The binder covers a surface of short strands and loops on a DUF985 domain-containing protein from Candidatus Amesbacteria, where exposed backbone runs beside hydrophobic side chains and a few charged ones.

Target: MGVERGSSPLESFEWEGQVEPVSYVTTENVAPGVRCEVYTFVNDPTTKDLGIIFVEPGHATPRQRVLQGEVTYEGYISGEGVKLEIVRKDGSMVTLLAQSGLAVAVMVGDIMQWRAGANSPLKAFEVCFPPYAEGRYETVE

Starting design, an 81-residue minibinder: MELALLLSSGDVAVYKSDNILIAYVRPPDGDPLPAIAFKASSIEFESIDGNTFYIKVNDKRFEIEVEPVDDNHVEVEIKQL

Predicted starting complex, target first:
């Protein structure tokens, strides 16, 4: 039996119905209780990348505005009581109570924040088009 | 790319173009707000009933419930069927 879990470096990731090979790059400590494992798509490394986001119970990612890129996709992997908040450029807000890995588009100018439930860790994925580069996000208060 | 209205029901209108599907919520006295957008290589709109619509993505079915909380805030719940 093979082990394919978020706590081990992934060797593949299913994106849009296709299982693609991925290669672990690094783990970033984003904020207290928040870390992100960074991956490349081995056969498509310049088009998109993958991040696996881990949030400890009762914690949340920083609020981050997307400053660049074509689009960022966010999706749920696991966790109870999980929320994704998106504030659009016009000030309107969308709160997603996600229970599936269906990817949601986050546009340039949007502010996003993942929040874990009080008693359950959150695991989410992020696919950036094009791959993440320094300056893609700014933390907002 | 041009978005075409597929169907509307209750406060929700669903638009689609190619592999992008967007749901808007219309507040009583305001402009429509974008509630949520999906993109996948295979998205099929199935139906809408009230503020709930159904889609199929890569042979998986999803129920999307859209609830306006106030005039500037929408809650969306996604459940895999």
């Amino acid at each position: 039996m093979g082990v394919e879990r978020g706590s081990s470096p992934l060797e593949s990731f299913e994106w849009e119905g296709q299982v693609e090979p991925v290669s672990y790059v690094t783990t970033e400590n984003v904020a207290p209780g928040v870390r992100c494992e960074v991956y490349t798509f081995v056969n498509d490394p310049t088009t998109k990348d993958l991040g696996i986001i881990f949030v400890e119970p009762g914690h949340a990612t920083p609020r981050q505005r997307v400053l660049q890129g074509e689009v960022t996709y966010e999706g749920y992997i696991s966790g109870e009581g999980v929320k994704l908040e998106i504030v659009r450029k016009d000030g309107s807000m969308v709160t997603l109570l996600a229970q599936s890995g269906l990817a949601v588009a986050v546009m340039v100018g949007d502010i996003m924040q993942w929040r874990a439930g009080a008693n359950s860790p959150l695991k989410a994925f992020e696919v950036c088009f094009p791959p993440y580069a320094e300056g893609r996000y700014e933390t907002v208060e | 790319m041009e978005l075409a209205l597929l169907l509307s029901s209750g406060d929700v209108a669903v638009y689609k173009s190619d592999n992008i599907l967007i749901a808007y919520v219309r507040p009583p006295d305001g402009d429509p707000l974008p509630a949520i957008a999906f993109k996948a290589s295979s998205i099929e709109f199935e139906s809408i009933d009230g503020n709930t619509f159904y889609i199929k993505v890569n042979d998986k079915r999803f129920e999307i419930e859209v609830e306006p909380v106030d005039d500037n805030h929408v809650e969306v719940e996604i459940k895999q069927l």

All structures and outcomes here are computed predictions, and real binding may differ. Each variant is built on the running best and compared with it. Mutated residues belong to the binder, and the residues they touch belong to the target.

## Val76Ile

Val76, in binder strand 8, pairs its backbone with Thr95 and Leu97 and packs against Leu96. What does an extra methyl group do?

Result: The prediction is essentially unchanged. Isoleucine keeps these contacts and also reaches Val94, to no evident benefit.

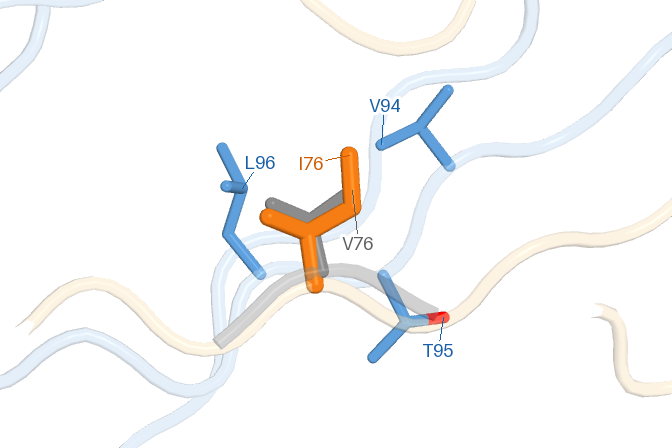
Val76Ile near Val94, Thr95 and Leu96, with the old side chain gray, the new one orange and target residues blue. Only one of the repeated predictions is pictured each time, with dashes for its possible hydrogen bonds; a bond that most other predictions lack is treated as absent in the text.

## Val76Met

How does flexible methionine compare with branched Val76 against Leu96?

Result: They come out about level. Backbone bonds and Leu96 packing persist, suggesting that several hydrophobic shapes fit here.

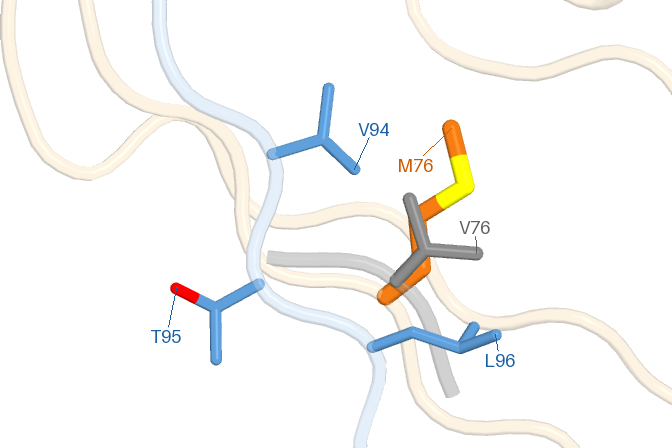
Val76Met beside target Val94, Thr95 and Leu96.

## Ala40Asn

Ala40, in a binder loop, only grazes Glu16. What happens with a larger, polar side chain?

Result: The predicted loss is large, and the model cannot place the binder with confidence. So faint a contact does not explain this; the loop's shape may depend on alanine.

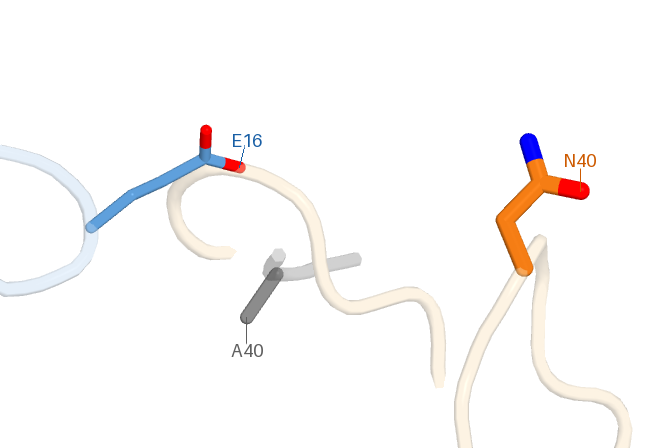
Ala40Asn laid onto the earlier pose, near target Glu16.

## Gln80Glu

Gln80, in strand 8, brushes Ser100. Does a negative charge matter here?

Result: No real change is predicted. Glutamate makes no lasting target contact, so this position probably contributes little.

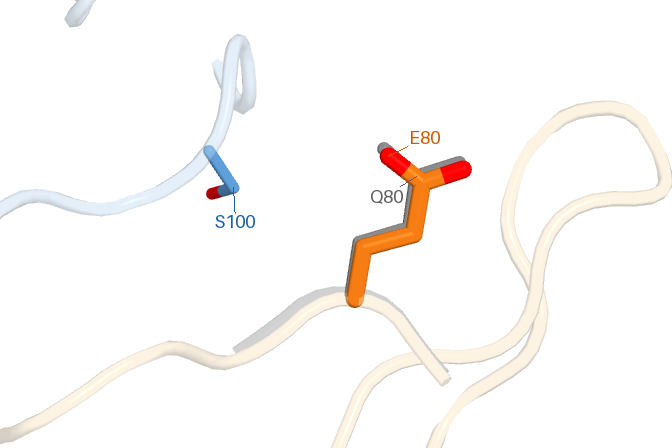
Gln80Glu near target Ser100.

## Val74Arg

Val74, also in strand 8, forms backbone hydrogen bonds with Met93 and Thr95. What follows from a long, positive side chain?

Result: The design holds level. Both partners remain, presumably because strand pairing uses main-chain atoms that arginine also supplies.

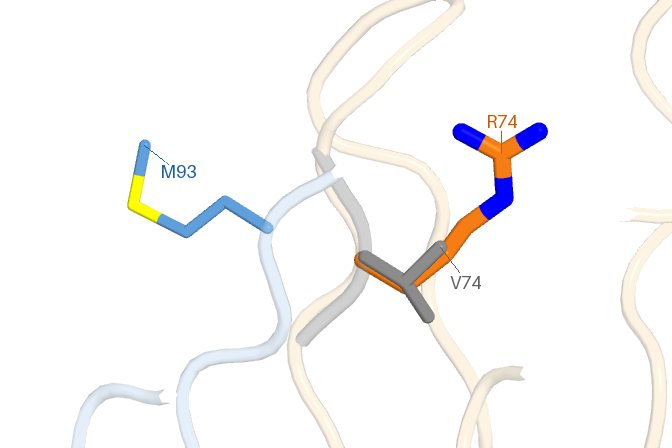
Val74Arg beside target Met93.

## Phe62Val

Phe62, in strand 7, rests against Ser100 and Leu102. How does a smaller hydrophobic residue fare?

Result: This is a predicted loss. Valine only skims Ser100, and packing shifts elsewhere: binder Ile36 trades Val104 for Val94, and binder Ile78 loses Leu96. That wider rearrangement may be the cost.

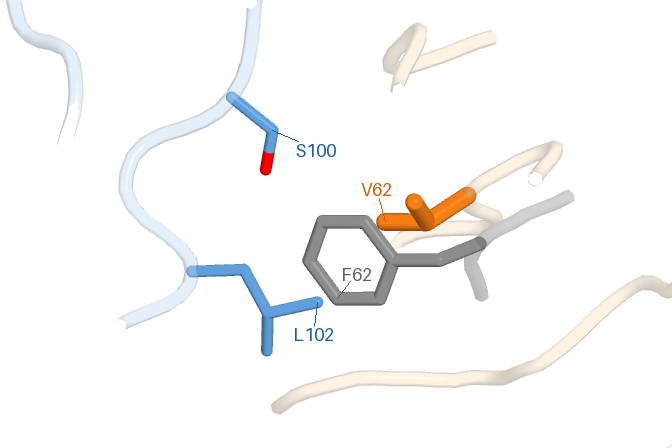
Phe62Val with target Ser100 and Leu102.

## Glu77Lys

Glu77, in strand 8, packs against Leu97. What does reversing its charge do?

Result: The prediction hardly moves. Lysine lies against Leu97 too, probably using its hydrocarbon stem as glutamate does.

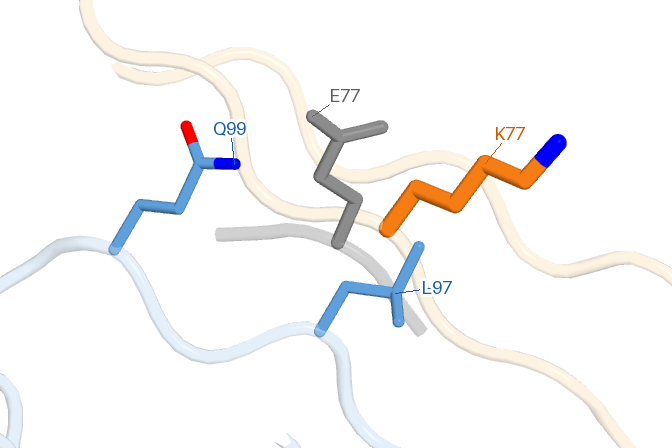
Glu77Lys near target Leu97 and Gln99.

## Ala37Ser

Ala37, in strand 4, makes a backbone hydrogen bond with Ala105. What comes of adding a hydroxyl?

Result: Neither gain nor loss is predicted. Serine only lightly touches Arg88, Val104 and Ala105. New contacts elsewhere, including a salt bridge from binder Lys60 to Glu14, may offset the lost bond.

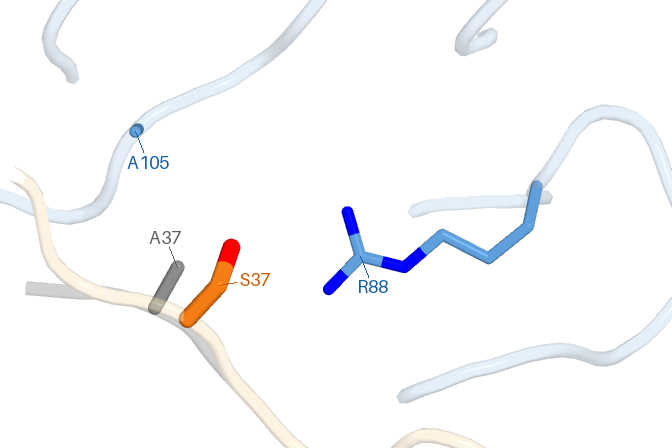
Ala37Ser near target Arg88 and Ala105.

## Phe62Ser

What if small, polar serine replaces the Phe62 ring against Ser100 and Leu102?

Result: The variant is about even with the running best. Serine makes only glancing contact with both, so the ring appears dispensable. Packing elsewhere survives, unlike with valine, though the local contacts do not explain the difference.

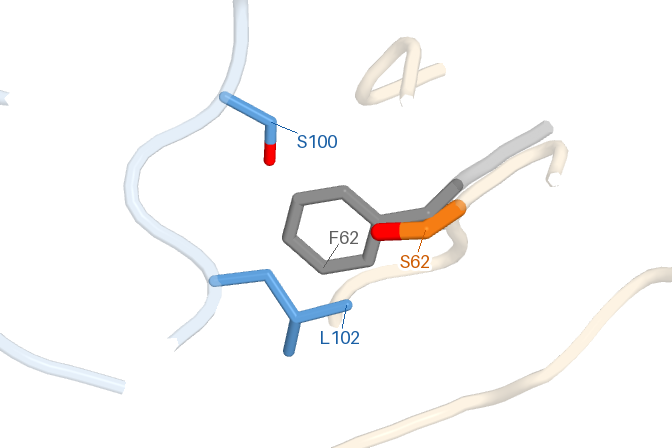
Phe62Ser with target Ser100 and Leu102.

## Val74Thr

Threonine resembles valine but carries a hydroxyl. How does it serve at Val74, paired with Met93 and Thr95?

Result: It makes no appreciable difference. The pairing persists, again suggesting that the backbone does the work.

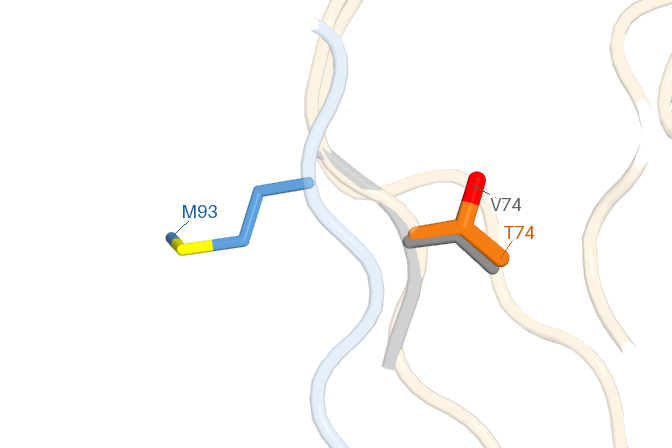
Val74Thr beside target Met93.

## Glu77Arg

Glu77 leans on Leu97. What does arginine's broad, positive tip change?

Result: Very little, by prediction. The Leu97 contact remains, so a long side chain of either charge seems adequate.

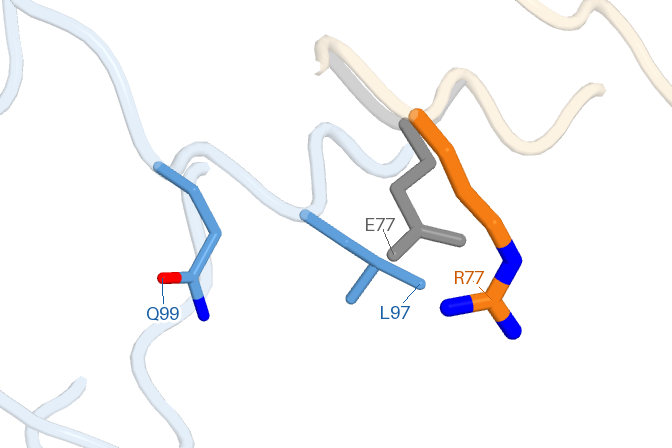
Glu77Arg near target Leu97 and Gln99.

## Ile36Trp

Ile36, in strand 4, packs against hydrophobic Leu96 and Val104. How does a large aromatic side chain do there?

Result: A loss is predicted. Tryptophan leaves Leu96 and merely brushes Arg88 and Val104, probably because its rigid rings cannot settle where isoleucine fits.

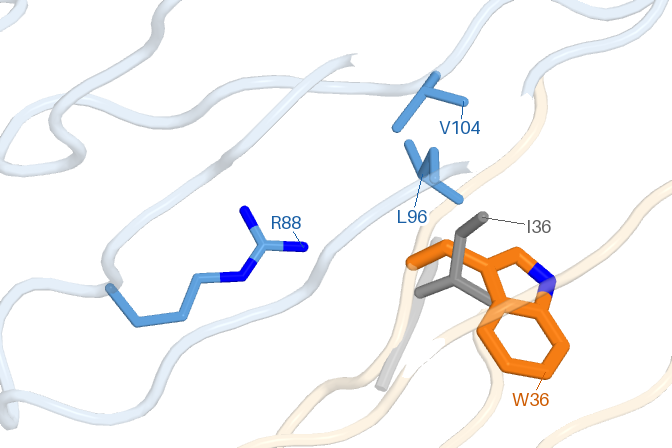
Ile36Trp among target Arg88, Leu96 and Val104.

## Ala40Gly

Ala40 has only that faint contact with Glu16. What does removing its methyl group do?

Result: It brings a large predicted loss, with no dependable placement of the binder. Since both larger and smaller replacements do this, crowding alone is an unlikely cause. Alanine may favor a loop conformation that the interface needs.

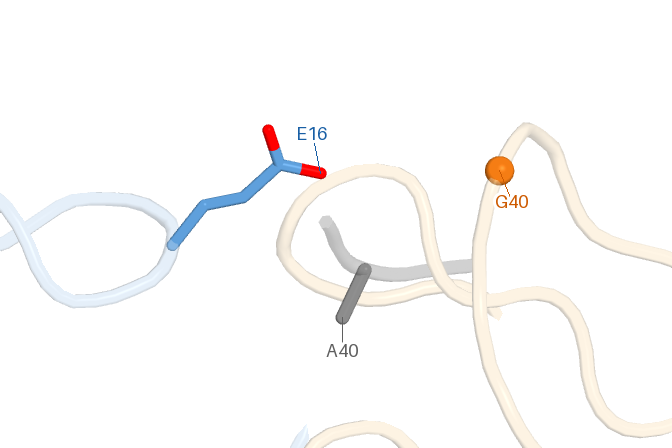
Ala40Gly laid onto the earlier pose, near target Glu16.

## Val57Ile

Val57, in strand 6, packs against Leu102. What is the effect of lengthening it by one carbon?

Result: The model predicts a loss. Isoleucine keeps Leu102 and adds Met1, but binder Phe38 loses Val104. The extra bulk may disturb neighboring packing.

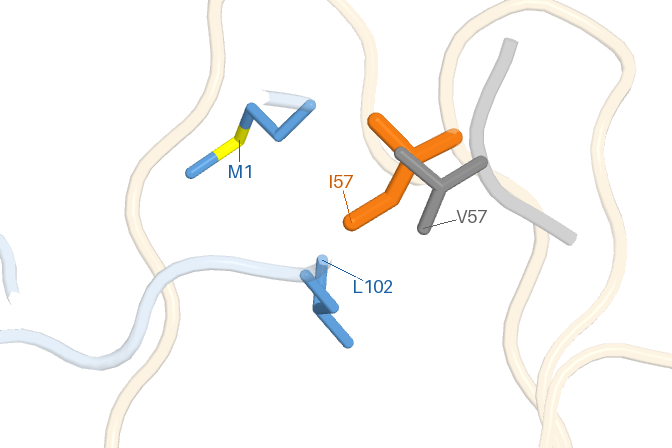
Val57Ile with target Met1 and Leu102.

## Ile78Leu

Ile78, in strand 8, packs against Leu96 and Leu102. Does moving its branch point matter?

Result: This is a predicted gain, and the variant becomes the running best. Leucine gives up Leu96, keeps Leu102 and forms backbone hydrogen bonds with Leu97 and Gln99. Branching farther from the main chain may let the strand approach closely enough to extend its pairing. Elsewhere, binder Glu75 meets Leu97 and binder Lys39 forms a salt bridge with Glu16.

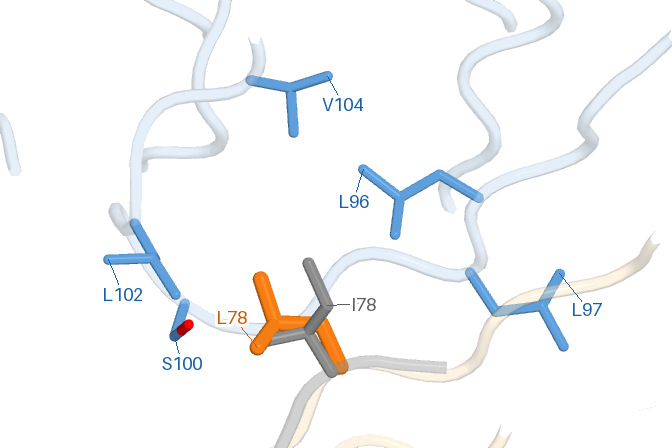
Ile78Leu among target Leu96, Leu97, Ser100, Leu102 and Val104.

## Pro34Lys

Pro34, in strand 4, lightly touches Arg88 and Val94. How does lysine fare beside that arginine?

Result: Another predicted gain makes this the running best, carrying Ile78Leu forward with it. Lysine packs against Arg88 despite their like charges. Binder Lys39 gains Trp15 but loses its Glu16 salt bridge, and binder Ile36 loses Leu96. Lysine's stem, or relief from proline's backbone constraint, may outweigh the repulsion; this variant cannot separate the two.

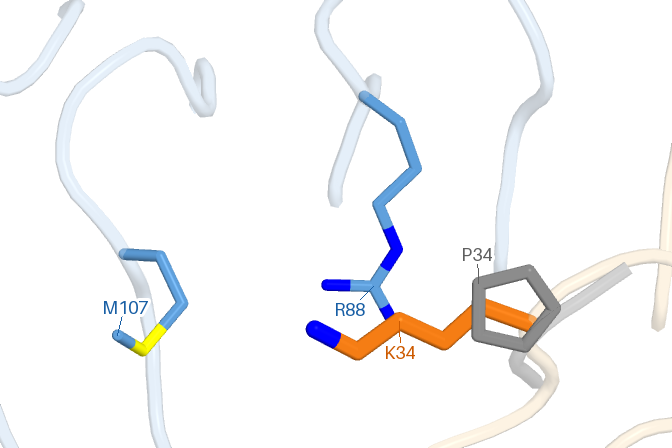
Pro34Lys near target Arg88 and Met107.

## Ala35Arg

Neighboring Ala35 also just grazes Arg88 and Val94. What does a long, positive side chain do here?

Result: A large loss is predicted. Arginine makes a backbone hydrogen bond to Arg88, but binder Lys34 shifts toward Ser92 and binder Ile36 swaps Val104 for Val94. Added bulk and charge may push the strand out of position.

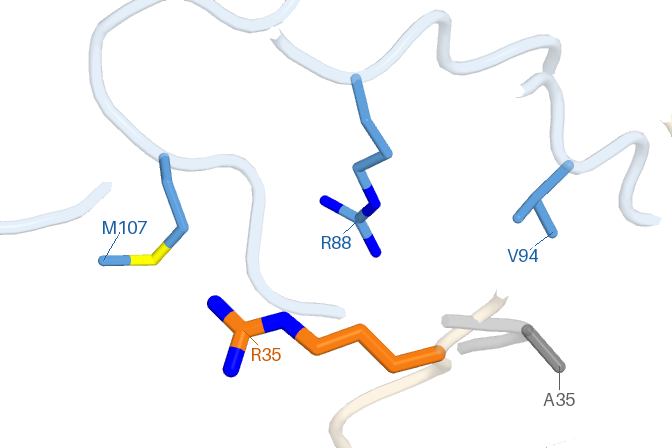
Ala35Arg near target Arg88, Val94 and Met107.

## Lys60Arg

Lys60, in strand 7, makes slight contact with Met1. What does a different positive group offer?

Result: The prediction stays level, and the running best stands. Arginine packs against Met1 and forms a salt bridge with Glu14, perhaps too exposed to add much.

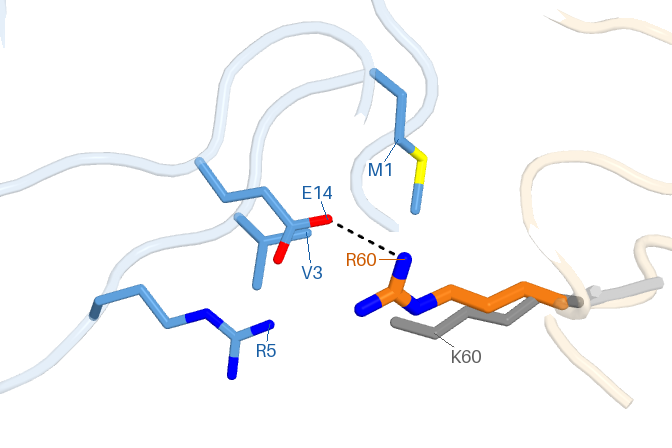
Lys60Arg with target Met1, Val3, Arg5 and Glu14.

## What this target wants

The overall best is Pro34Lys+Ile78Leu, a large predicted gain over the start, with a confidently modelled interface.

Final design: MELALLLSSGDVAVYKSDNILIAYVRPPDGDPLKAIAFKASSIEFESIDGNTFYIKVNDKRFEIEVEPVDDNHVEVELKQL

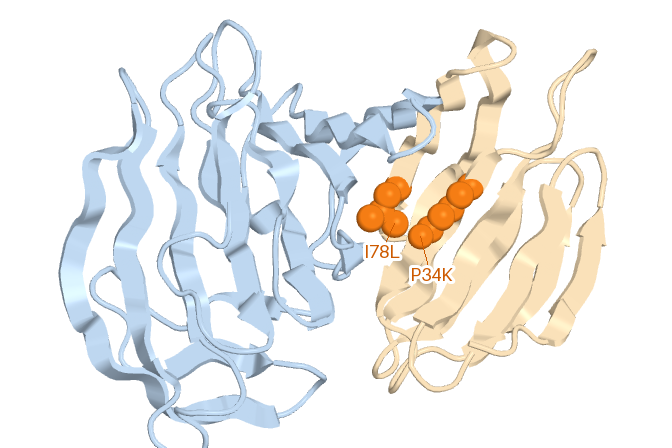
The final complex, with the target pale blue, the binder pale orange and the changed side chains as orange spheres.

The predictions favor backbone pairing along two stretches of the target. Binder Asn72, Val74, Val76 and Leu78 follow target Met93 through Gln99, while binder Ala37 and Lys39 pair with target Ala105 and Ala103. Side chains are fairly free at binder position 74, position 76 accepts several hydrophobic shapes, and position 77 takes long residues of either charge. Leucine is preferred to isoleucine at 78.

Hydrophobic packing centers on target Leu102 and Val104, covered by binder Ile36, Phe38, Val57, Phe62 and Leu78. The predictions favor keeping positions 36 and 57 aliphatic and no larger. Position 62 tolerates serine but not valine.

At the edges, lysine is favored over proline at binder position 34, beside target Arg88, and binder Ser41 and Ser42 hydrogen-bond to target Glu16. The changes most to avoid are arginine at 35 and asparagine or glycine at 40: both alanines hardly touch the target, yet replacing them brings the largest predicted losses.